Minibinder variants against Immunity protein 40

The target was Immunity protein 40, with this sequence: MTKEEYLNKHIYQGLKNLNTGFDAPSIYYFSENDFQVILKRVEEKGIGLTGIEPWQNGEYFDVKCFEDYDKLSTNSRWYWKAFEEFCKLNIRDLQFAASFYIPQENLISI

The starting binder had this sequence: NVEALIAETKQIGANALIFVRKLLDAAAAKGEEGAAKFEKLERLETQTKQGIKDVSKVANGYLKEGTLSAEEAEALLNYLISEFEAIVAEAES

Backbone model:
């Protein structure tokens, strides 16, 4: 299956996409609460996150990338730490997107 | 002023990022026909993200730390604008 099919089936399933057209259609944005669910699913699947990118009111806010935290994008400690740092800012209306690394073996599975 | 240039430079970087991402989507949809451009576009996306982080470093240096003069910050921001423009041009080529 494609990367997009994998994300829709396993990661994004049942969550509201907040991208109203301000970014490329393939990039999904989530509330802080729903993004926590995204990270839990990523961790359960053992796939990687390469970046976390909050936007505010359809405008770019910031990005944190795994290279600044760890050698492996699949190490869940990096993206939980990065997400916690954003949450500590206490900004209620951030919308979060992530970039993903999906190992080939995961794309072959059902 | 420098604050206005910071905001403008961030917007130019965000627009470049969106543009490269749309090209990545188009390349992915074409399968093997798009594969030749995909590696270049992934590199350009990474460069754009790094450029956007660099805008934040210039903003911090000027506004918070006082380590950059207005003239120094403007020069760095204009350089970053030219880098984003070069990224967009390379993405189109």
């Amino acid at each position: 299956m494609t990367k997009e099919e994998y994300l829709n089936k396993h990661i994004y399933q049942g969550l509201k996409n907040l991208n109203t057209g301000f970014d490329a259609p393939s990039i999904y944005y989530f509330s802080e609460n729903d993004f926590q669910v995204i990270l839990k699913r990523v961790e359960e699947k053992g796939i990687g996150l390469t970046g976390i990118e909050p936007w505010q009111n359809g405008e770019y806010f910031d990005v944190k990338c795994f290279e600044d935290y760890d050698k492996l994008s699949t190490n869940s400690r990096w993206y939980w730490k990065a997400f916690e740092e954003f949450c500590k800012l206490n900004i209620r209306d951030l919308q979060f997107a992530a970039s993903f690394y999906i190992p080939q073996e995961n794309l072959i599975s059902i | 002023n420098v604050e206005a240039l910071i905001a403008e430079t961030k917007q130019i970087g965000a627009n470049a990022l969106i543009f490269v991402r749309k090209l990545l989507d188009a390349a992915a949809a074409k399968g093997e026909e798009g594969a030749a451009k995909f590696e270049k576009l992934e590199r350009l996306e990474t460069q754009t993200k790094q450029g956007i982080k660099d805008v934040s470093k210039v903003a911090n240096g000027y506004l918070k730390e006082g380590t950059l003069s207005a003239e120094e910050a403007e020069a760095l921001l204009n350089y970053l604008i030219s880098e984003f423009e070069a990224i967009v041009a390379e993405a189109e080529s």

All structures and effects on binding described here were computed, not measured, and may be mistaken.

The first round made the replacement Gln50→His in the binder's second helix, where glutamine had no stable contact with the target. The variant was predicted to bind more strongly and became the incumbent, the best design so far. Histidine only grazed target Glu67. Its ring may have suited that acidic neighbor, although so light a contact explained little.

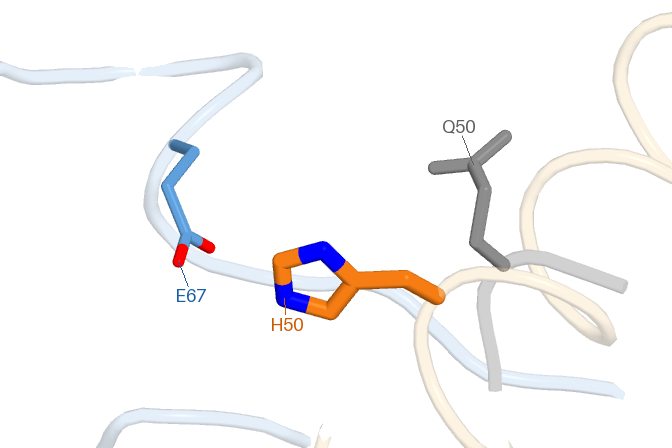
Gln50→His beside target Glu67, with the old side chain gray, the new one orange and the target blue. The close-ups each come from a single predicted structure, whose polar contacts are dashed; the text follows the consensus of the predictions, so the two can differ.

Round two combined Asp25→Glu + Lys53→Ala. Asp25, in the binder's first helix, had hydrogen-bonded to the backbone and side chain of target Ser26, while binder Lys53 lay against target Cys65 and formed a salt bridge with Asp68. The pair was neutral for predicted affinity and was not kept. Glutamate preserved the hydrogen bonds and reached target Ala24 and Pro25, perhaps offsetting the salt bridge that alanine gave up.

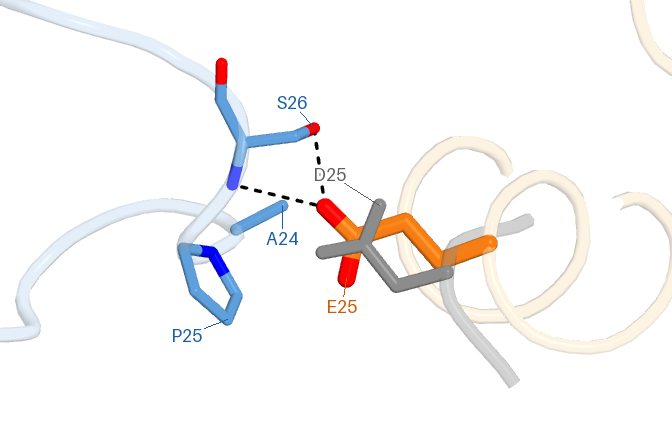
Asp25→Glu with target Ala24, Pro25 and Ser26.

Round three tried Lys22→Phe at a first-helix position resting on target Ala24. The modelled binder was neither tighter nor looser than the incumbent, so lysine stayed. The ring covered target Pro25 as well as Ala24, but extra nonpolar contact with this loop apparently offered little.

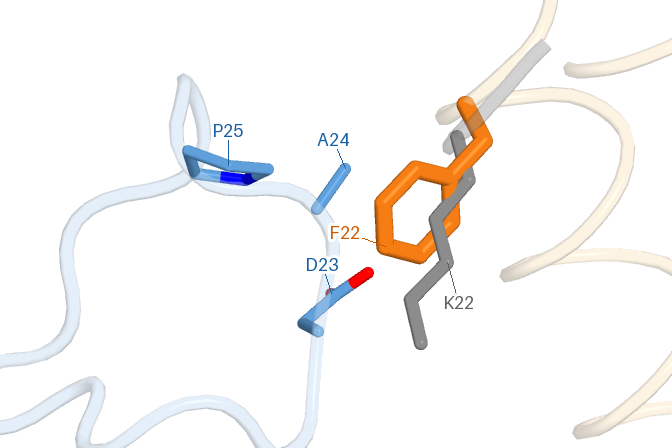
Lys22→Phe with target Asp23, Ala24 and Pro25.

In round four, Lys57→Arg altered a second-helix residue salt-bridged to target Asp68. So edited, the binder was expected to bind just as strongly, and the incumbent stood. Arginine formed the same bridge, suggesting that either positive side chain served.

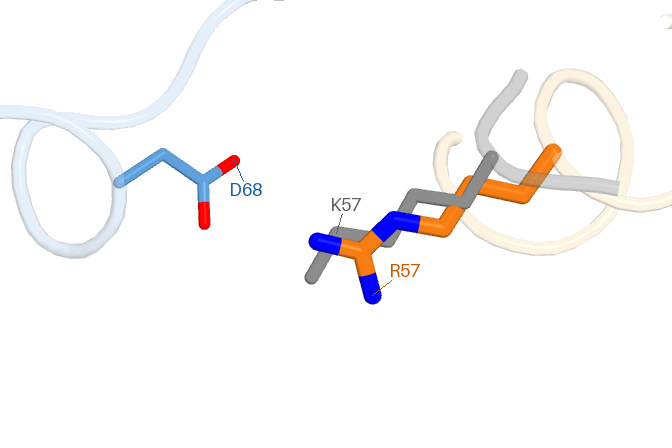
Lys57→Arg with target Asp68.

Round five joined Lys10→Thr + Arg21→Tyr + Lys57→Ala. In the binder, Lys10 had brushed target Phe61, Arg21 had bridged target Asp23 and Glu53 while leaning on Ile27, and Lys57 had paired with target Asp68. Against the incumbent, the combination lowered predicted affinity sharply and was dropped. No reliable bound arrangement emerged. Removing three positive charges opposite an acidic surface was a plausible cause, though no single replacement could be blamed.

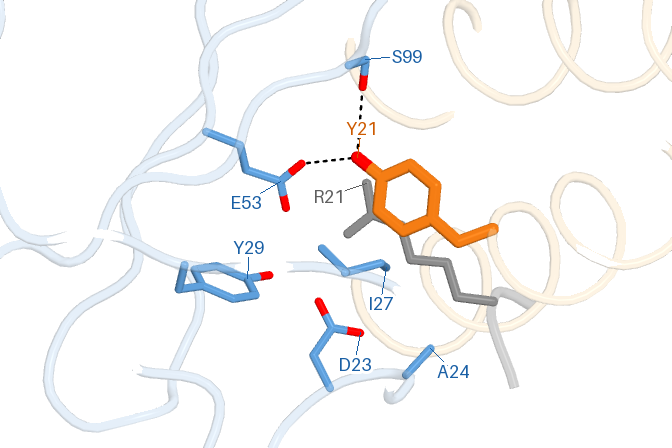
Arg21→Tyr with target residues including Asp23, Ile27 and Glu53.

Round six tested Asp25→Glu alone, replacing the aspartate hydrogen-bonded to target Ser26. This variant was predicted to bind less strongly and was set aside. Glutamate kept those bonds and pressed against the serine, but lacked the packing on target Ala24 and Pro25 seen in round two. The longer side chain may have cost more to hold still without earning enough in return.

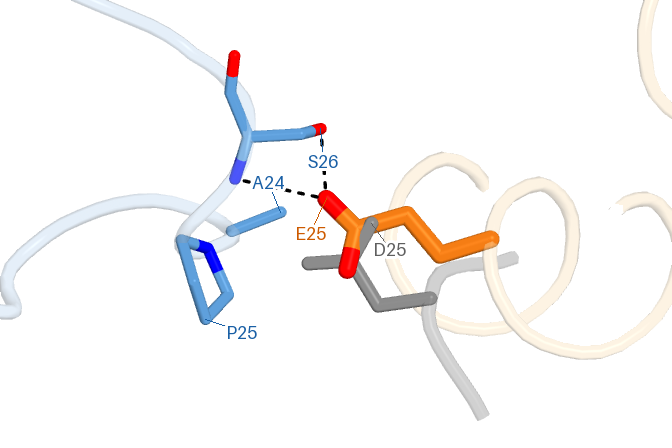
Asp25→Glu beside target Ala24, Pro25 and Ser26.

Round seven introduced Lys49→Leu in the second helix, where lysine had hydrogen-bonded to target Ser99. The replacement greatly enhanced computed affinity and was carried forward. Leucine settled against Glu53 on a target strand. A nonpolar side chain probably fitted this spot because it could be covered without the cost of stripping water from a charged group.

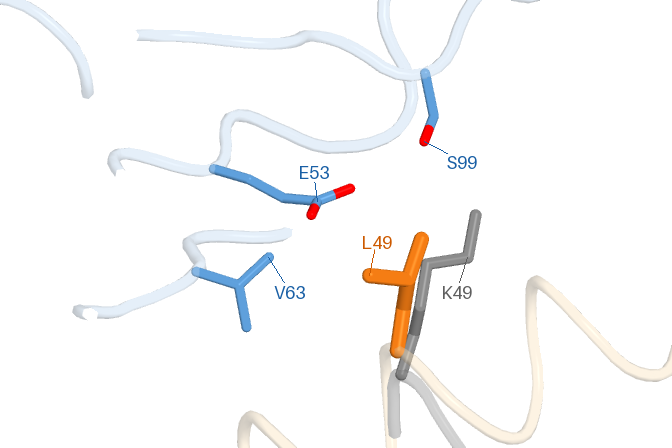
Lys49→Leu with target Glu53, Val63 and Ser99.

Round eight changed that leucine, then resting on target Glu53, by Leu49→His. The prediction was a much looser binder, and leucine remained. Histidine hydrogen-bonded to target Glu53 and binder Ile52 gained contact with target Val63, but the bridge from binder Lys57 to target Asp68 disappeared. Both lysine and histidine had offered a hydrogen bond and fared worse than leucine, which suggested that nonpolar packing mattered more here.

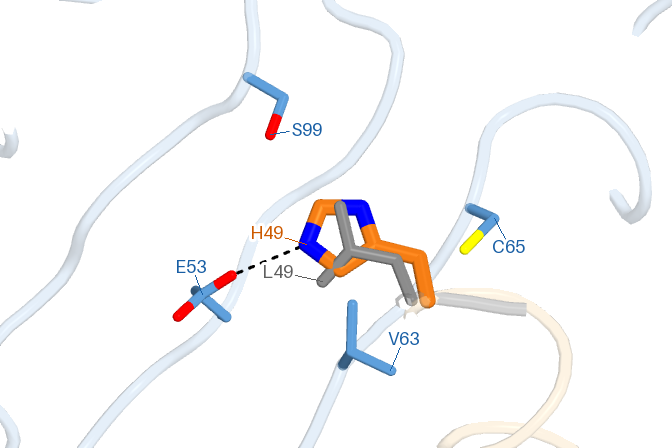
Leu49→His with target Glu53, Val63, Cys65 and Ser99.

Round nine made Ile18→Trp, where the first-helix isoleucine nestled against target Asp23 and Trp55. With this replacement, the binder was expected to bind far less strongly, and it was not retained. The complex could not be modelled with confidence. The bulky indole may have been too large for the space that isoleucine filled.

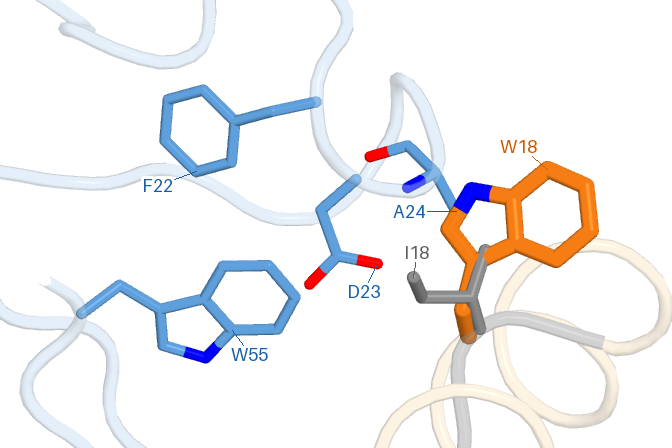
Ile18→Trp with target Phe22, Asp23, Ala24 and Trp55.

Round ten reversed a second-helix charge with Glu42→Arg, at a glutamate that only skimmed target Lys3. Predicted affinity fell far below that of the incumbent, which stayed in place. The binder's placement became uncertain. Repulsion from the target lysine or a disturbed charge balance within the binder was possible, but the faint original contact did not explain so large an effect.

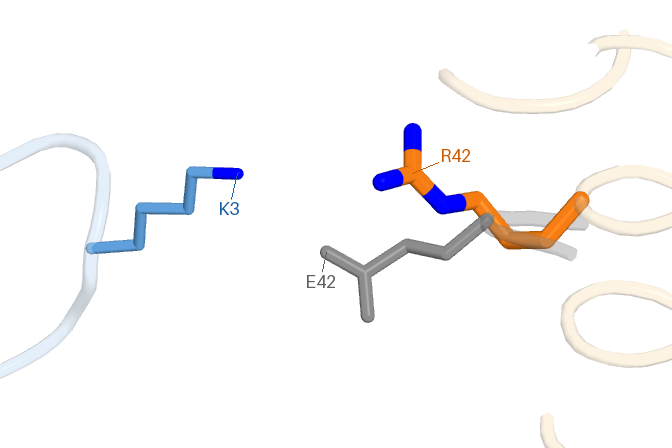
Glu42→Arg with target Lys3.

Round eleven paired Arg21→His + Ile52→Arg. Binder Arg21 had engaged target Asp23, Glu53 and Ile27, and binder Ile52 had leaned on target Tyr60. The variant was predicted to bind less strongly and was discarded. The binder shifted, leaving its His21 just touching target Ile27 and its Leu49 off target Glu53. The new Arg52 bridged to that glutamate and met target Tyr60 through packing and a backbone hydrogen bond, which apparently did not make up for the lost contacts.

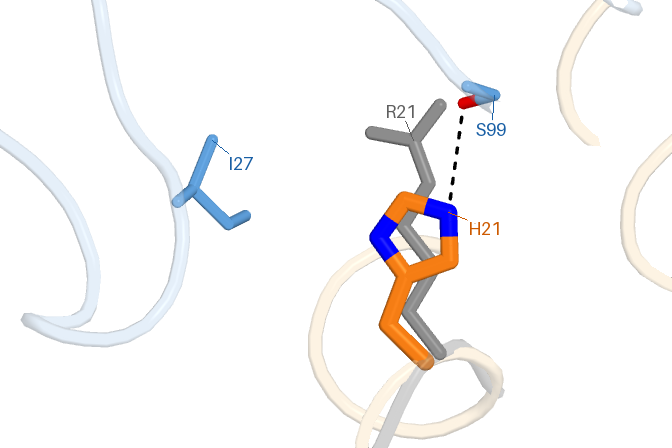
Arg21→His with target Ile27 and Ser99, the old binder overlaid on the new pose.

Round twelve tried Ala14→Tyr + Ser56→His, where the alanine had touched target Tyr60 and the serine had hydrogen-bonded to target Asp62. Together they reduced computed affinity, and neither was kept. Tyrosine still met target Tyr60, while histidine lay against Asp62 without the hydrogen bond. Binder Ile18 lost target Trp55, and binder Asp25 lost its bond to the backbone of target Ser26, as though the larger side chains had propped the interface apart.

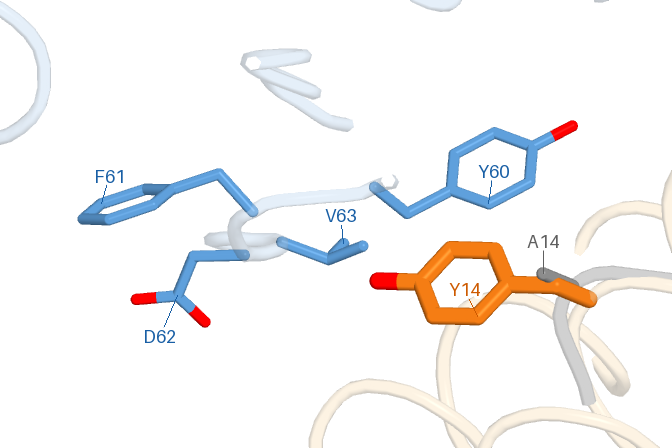
Ala14→Tyr with target Tyr60, Phe61, Asp62 and Val63.

Round thirteen brought Leu24→Arg + Lys53→Arg. The leucine had made no lasting target contact, whereas the lysine had lain along target Val63, Cys65 and Asp68, forming a salt bridge with the last. The result was a tighter binder in the prediction, and it became the incumbent. Binder Arg24 hydrogen-bonded to target Ser26, and binder Arg53 retained the Cys65 contact and the bridge. Binder Lys10 and Ile52 also gained packing on target Tyr60 and Val63, respectively. The added hold on the serine may have helped, but the two replacements were not separated.

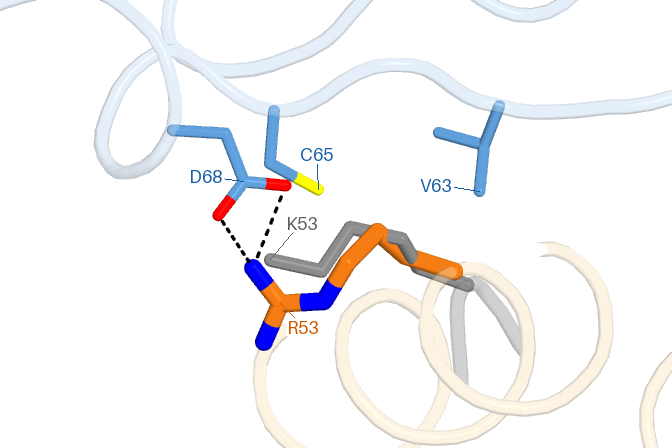
Lys53→Arg with target Val63, Cys65 and Asp68.

Round fourteen combined Ala14→Gly + Lys22→Arg + Ile52→Leu. The alanine had contacted target Tyr60, the lysine target Ala24, and the isoleucine target Tyr60 and Val63. Edited this way, the binder was expected to bind more strongly, and all three replacements were adopted. Arginine stayed on target Ala24 and added a hydrogen bond to the backbone of target Gly21. Glycine only brushed target Trp55 and Tyr60, the new leucine kept Tyr60 alone, and binder Leu49 no longer rested on target Glu53. The new bond or an easier fit around Tyr60 could have contributed, so credit belonged to the set.

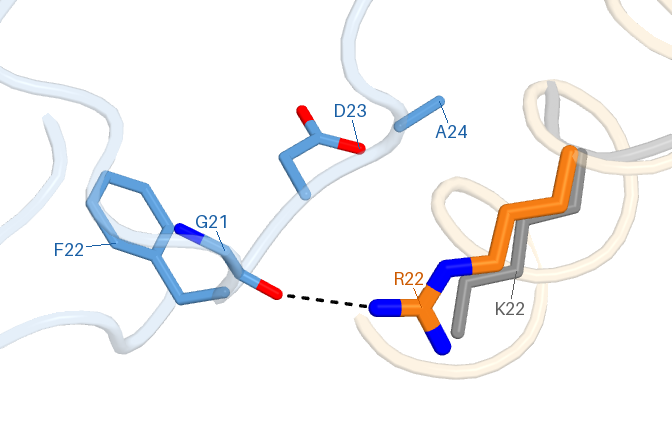
Lys22→Arg with target Gly21, Phe22, Asp23 and Ala24.

Round fifteen applied Asp25→Glu to this incumbent, whose aspartate still held target Ser26. Predicted affinity stayed at baseline, and aspartate was retained. Glutamate kept the hydrogen bonds and spread across target Ala24, Pro25 and Ser26, but binder Arg24 lost its bond to the serine. The gain and loss may have cancelled.

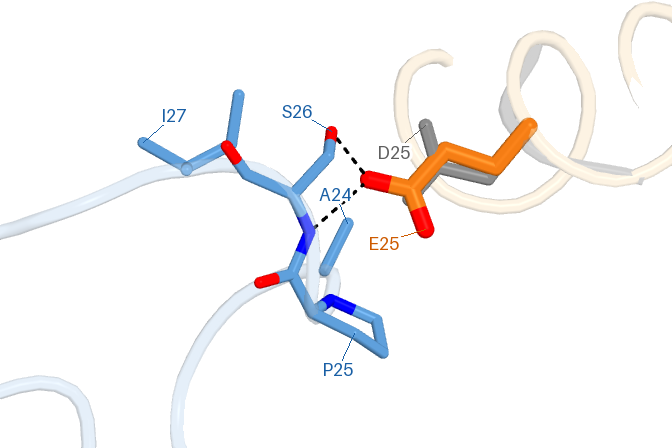
Asp25→Glu with target Ala24, Pro25, Ser26 and Ile27.

Round sixteen made Leu17→Ala + Arg24→Lys. The leucine had lightly touched target Glu53 and Trp55, and the arginine had hydrogen-bonded to target Ser26. The variant was predicted to bind about as strongly and was not adopted. Neither new residue held a steady target contact, implying that the Arg24 hydrogen bond was dispensable in this setting.

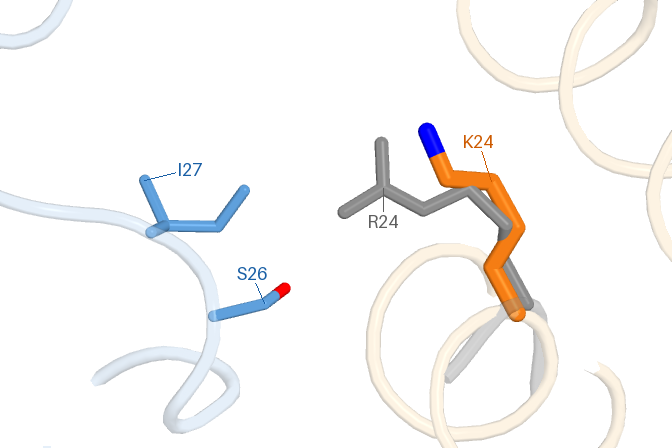
Arg24→Lys with target Ser26 and Ile27.

Round seventeen tried Asn15→Lys + Ala75→Ser + Glu85→Gln, one in the first helix and two in the third, all at positions without persistent target contact. The set was neutral for computed affinity, leaving the incumbent unchanged. The new side chains also stayed clear of the target, which probably accounted for the result.

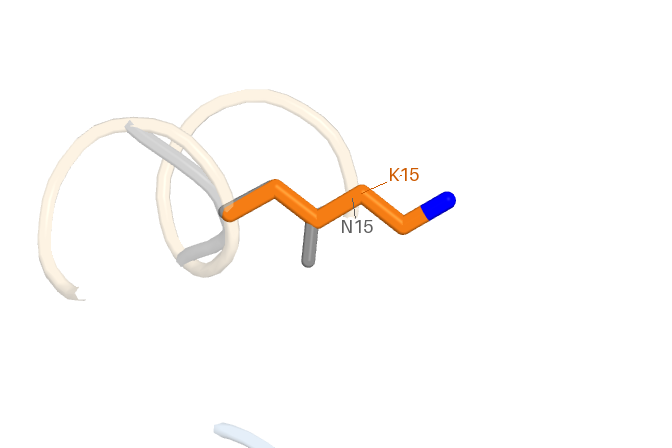
Asn15→Lys, with no target residue near enough to be drawn.

Round eighteen introduced Lys10→Pro, where the first-helix lysine lay on target Tyr60 and hydrogen-bonded to the backbone of target Phe61. The modelled binder was neither tighter nor looser, so lysine stayed. Proline kept the tyrosine contact and lost the bond, suggesting that the bond added little. Proline's usual strain on a helix was not evident in the outcome.

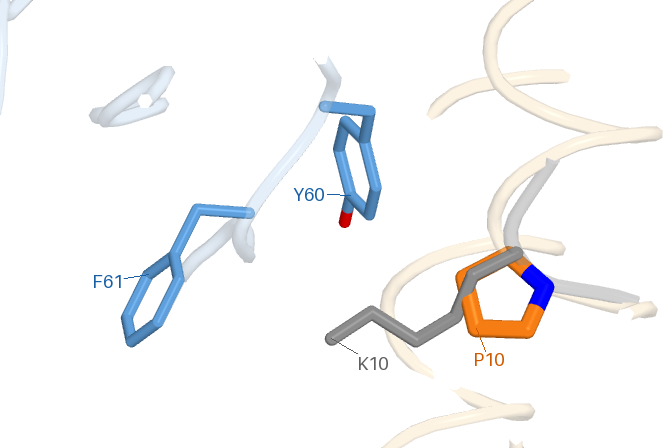
Lys10→Pro with target Tyr60 and Phe61.

The best design overall came from round fourteen and carried Ala14→Gly + Lys22→Arg + Leu24→Arg + Lys49→Leu + Gln50→His + Ile52→Leu + Lys53→Arg. It was predicted to bind far better than the starting binder, with a confidently modelled interface. Its sequence was: NVEALIAETKQIGGNALIFVRRLRDAAAAKGEEGAAKFEKLERLETQTLHGLRDVSKVANGYLKEGTLSAEEAEALLNYLISEFEAIVAEAES

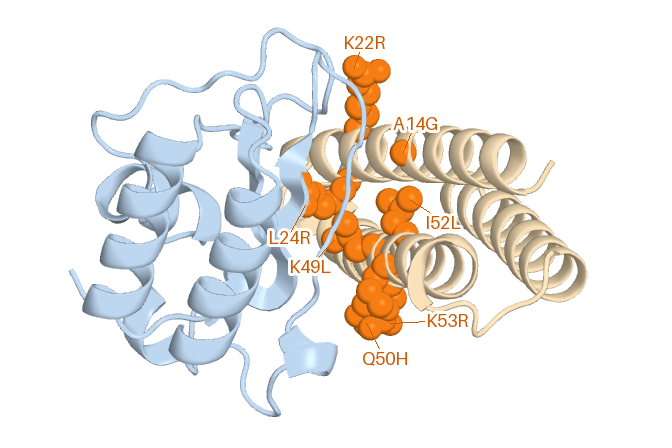
The whole final complex, with the target pale blue, the binder pale orange and side chains that differ from the start shown as orange spheres.

On the binder's first helix, the predictions favored Arg21 between target Asp23 and Glu53, a medium-sized nonpolar Ile18 against target Trp55, and a short Asp25 hydrogen-bonded to target Ser26. Binder Arg22 and Arg24 added hydrogen bonds to the same target loop, although each arrived with other replacements and neither was shown to be essential.

On the second helix, they favored nonpolar Leu49, the largest single gain, and His50, which in the best design lay on target Cys65 and hydrogen-bonded to Glu67. The rest of that face comprised an aliphatic residue at binder position 52 against target Tyr60, a small Ser56 bonded to target Asp62, and positive side chains at binder positions 53 and 57 beside target Asp68.

The predictions argued against tryptophan at binder position 18, lysine or histidine at 49, and arginine at 42, while glutamate at 25 was neutral at best. They also disfavored the combinations that removed binder Arg21 or enlarged positions 14 and 56 together.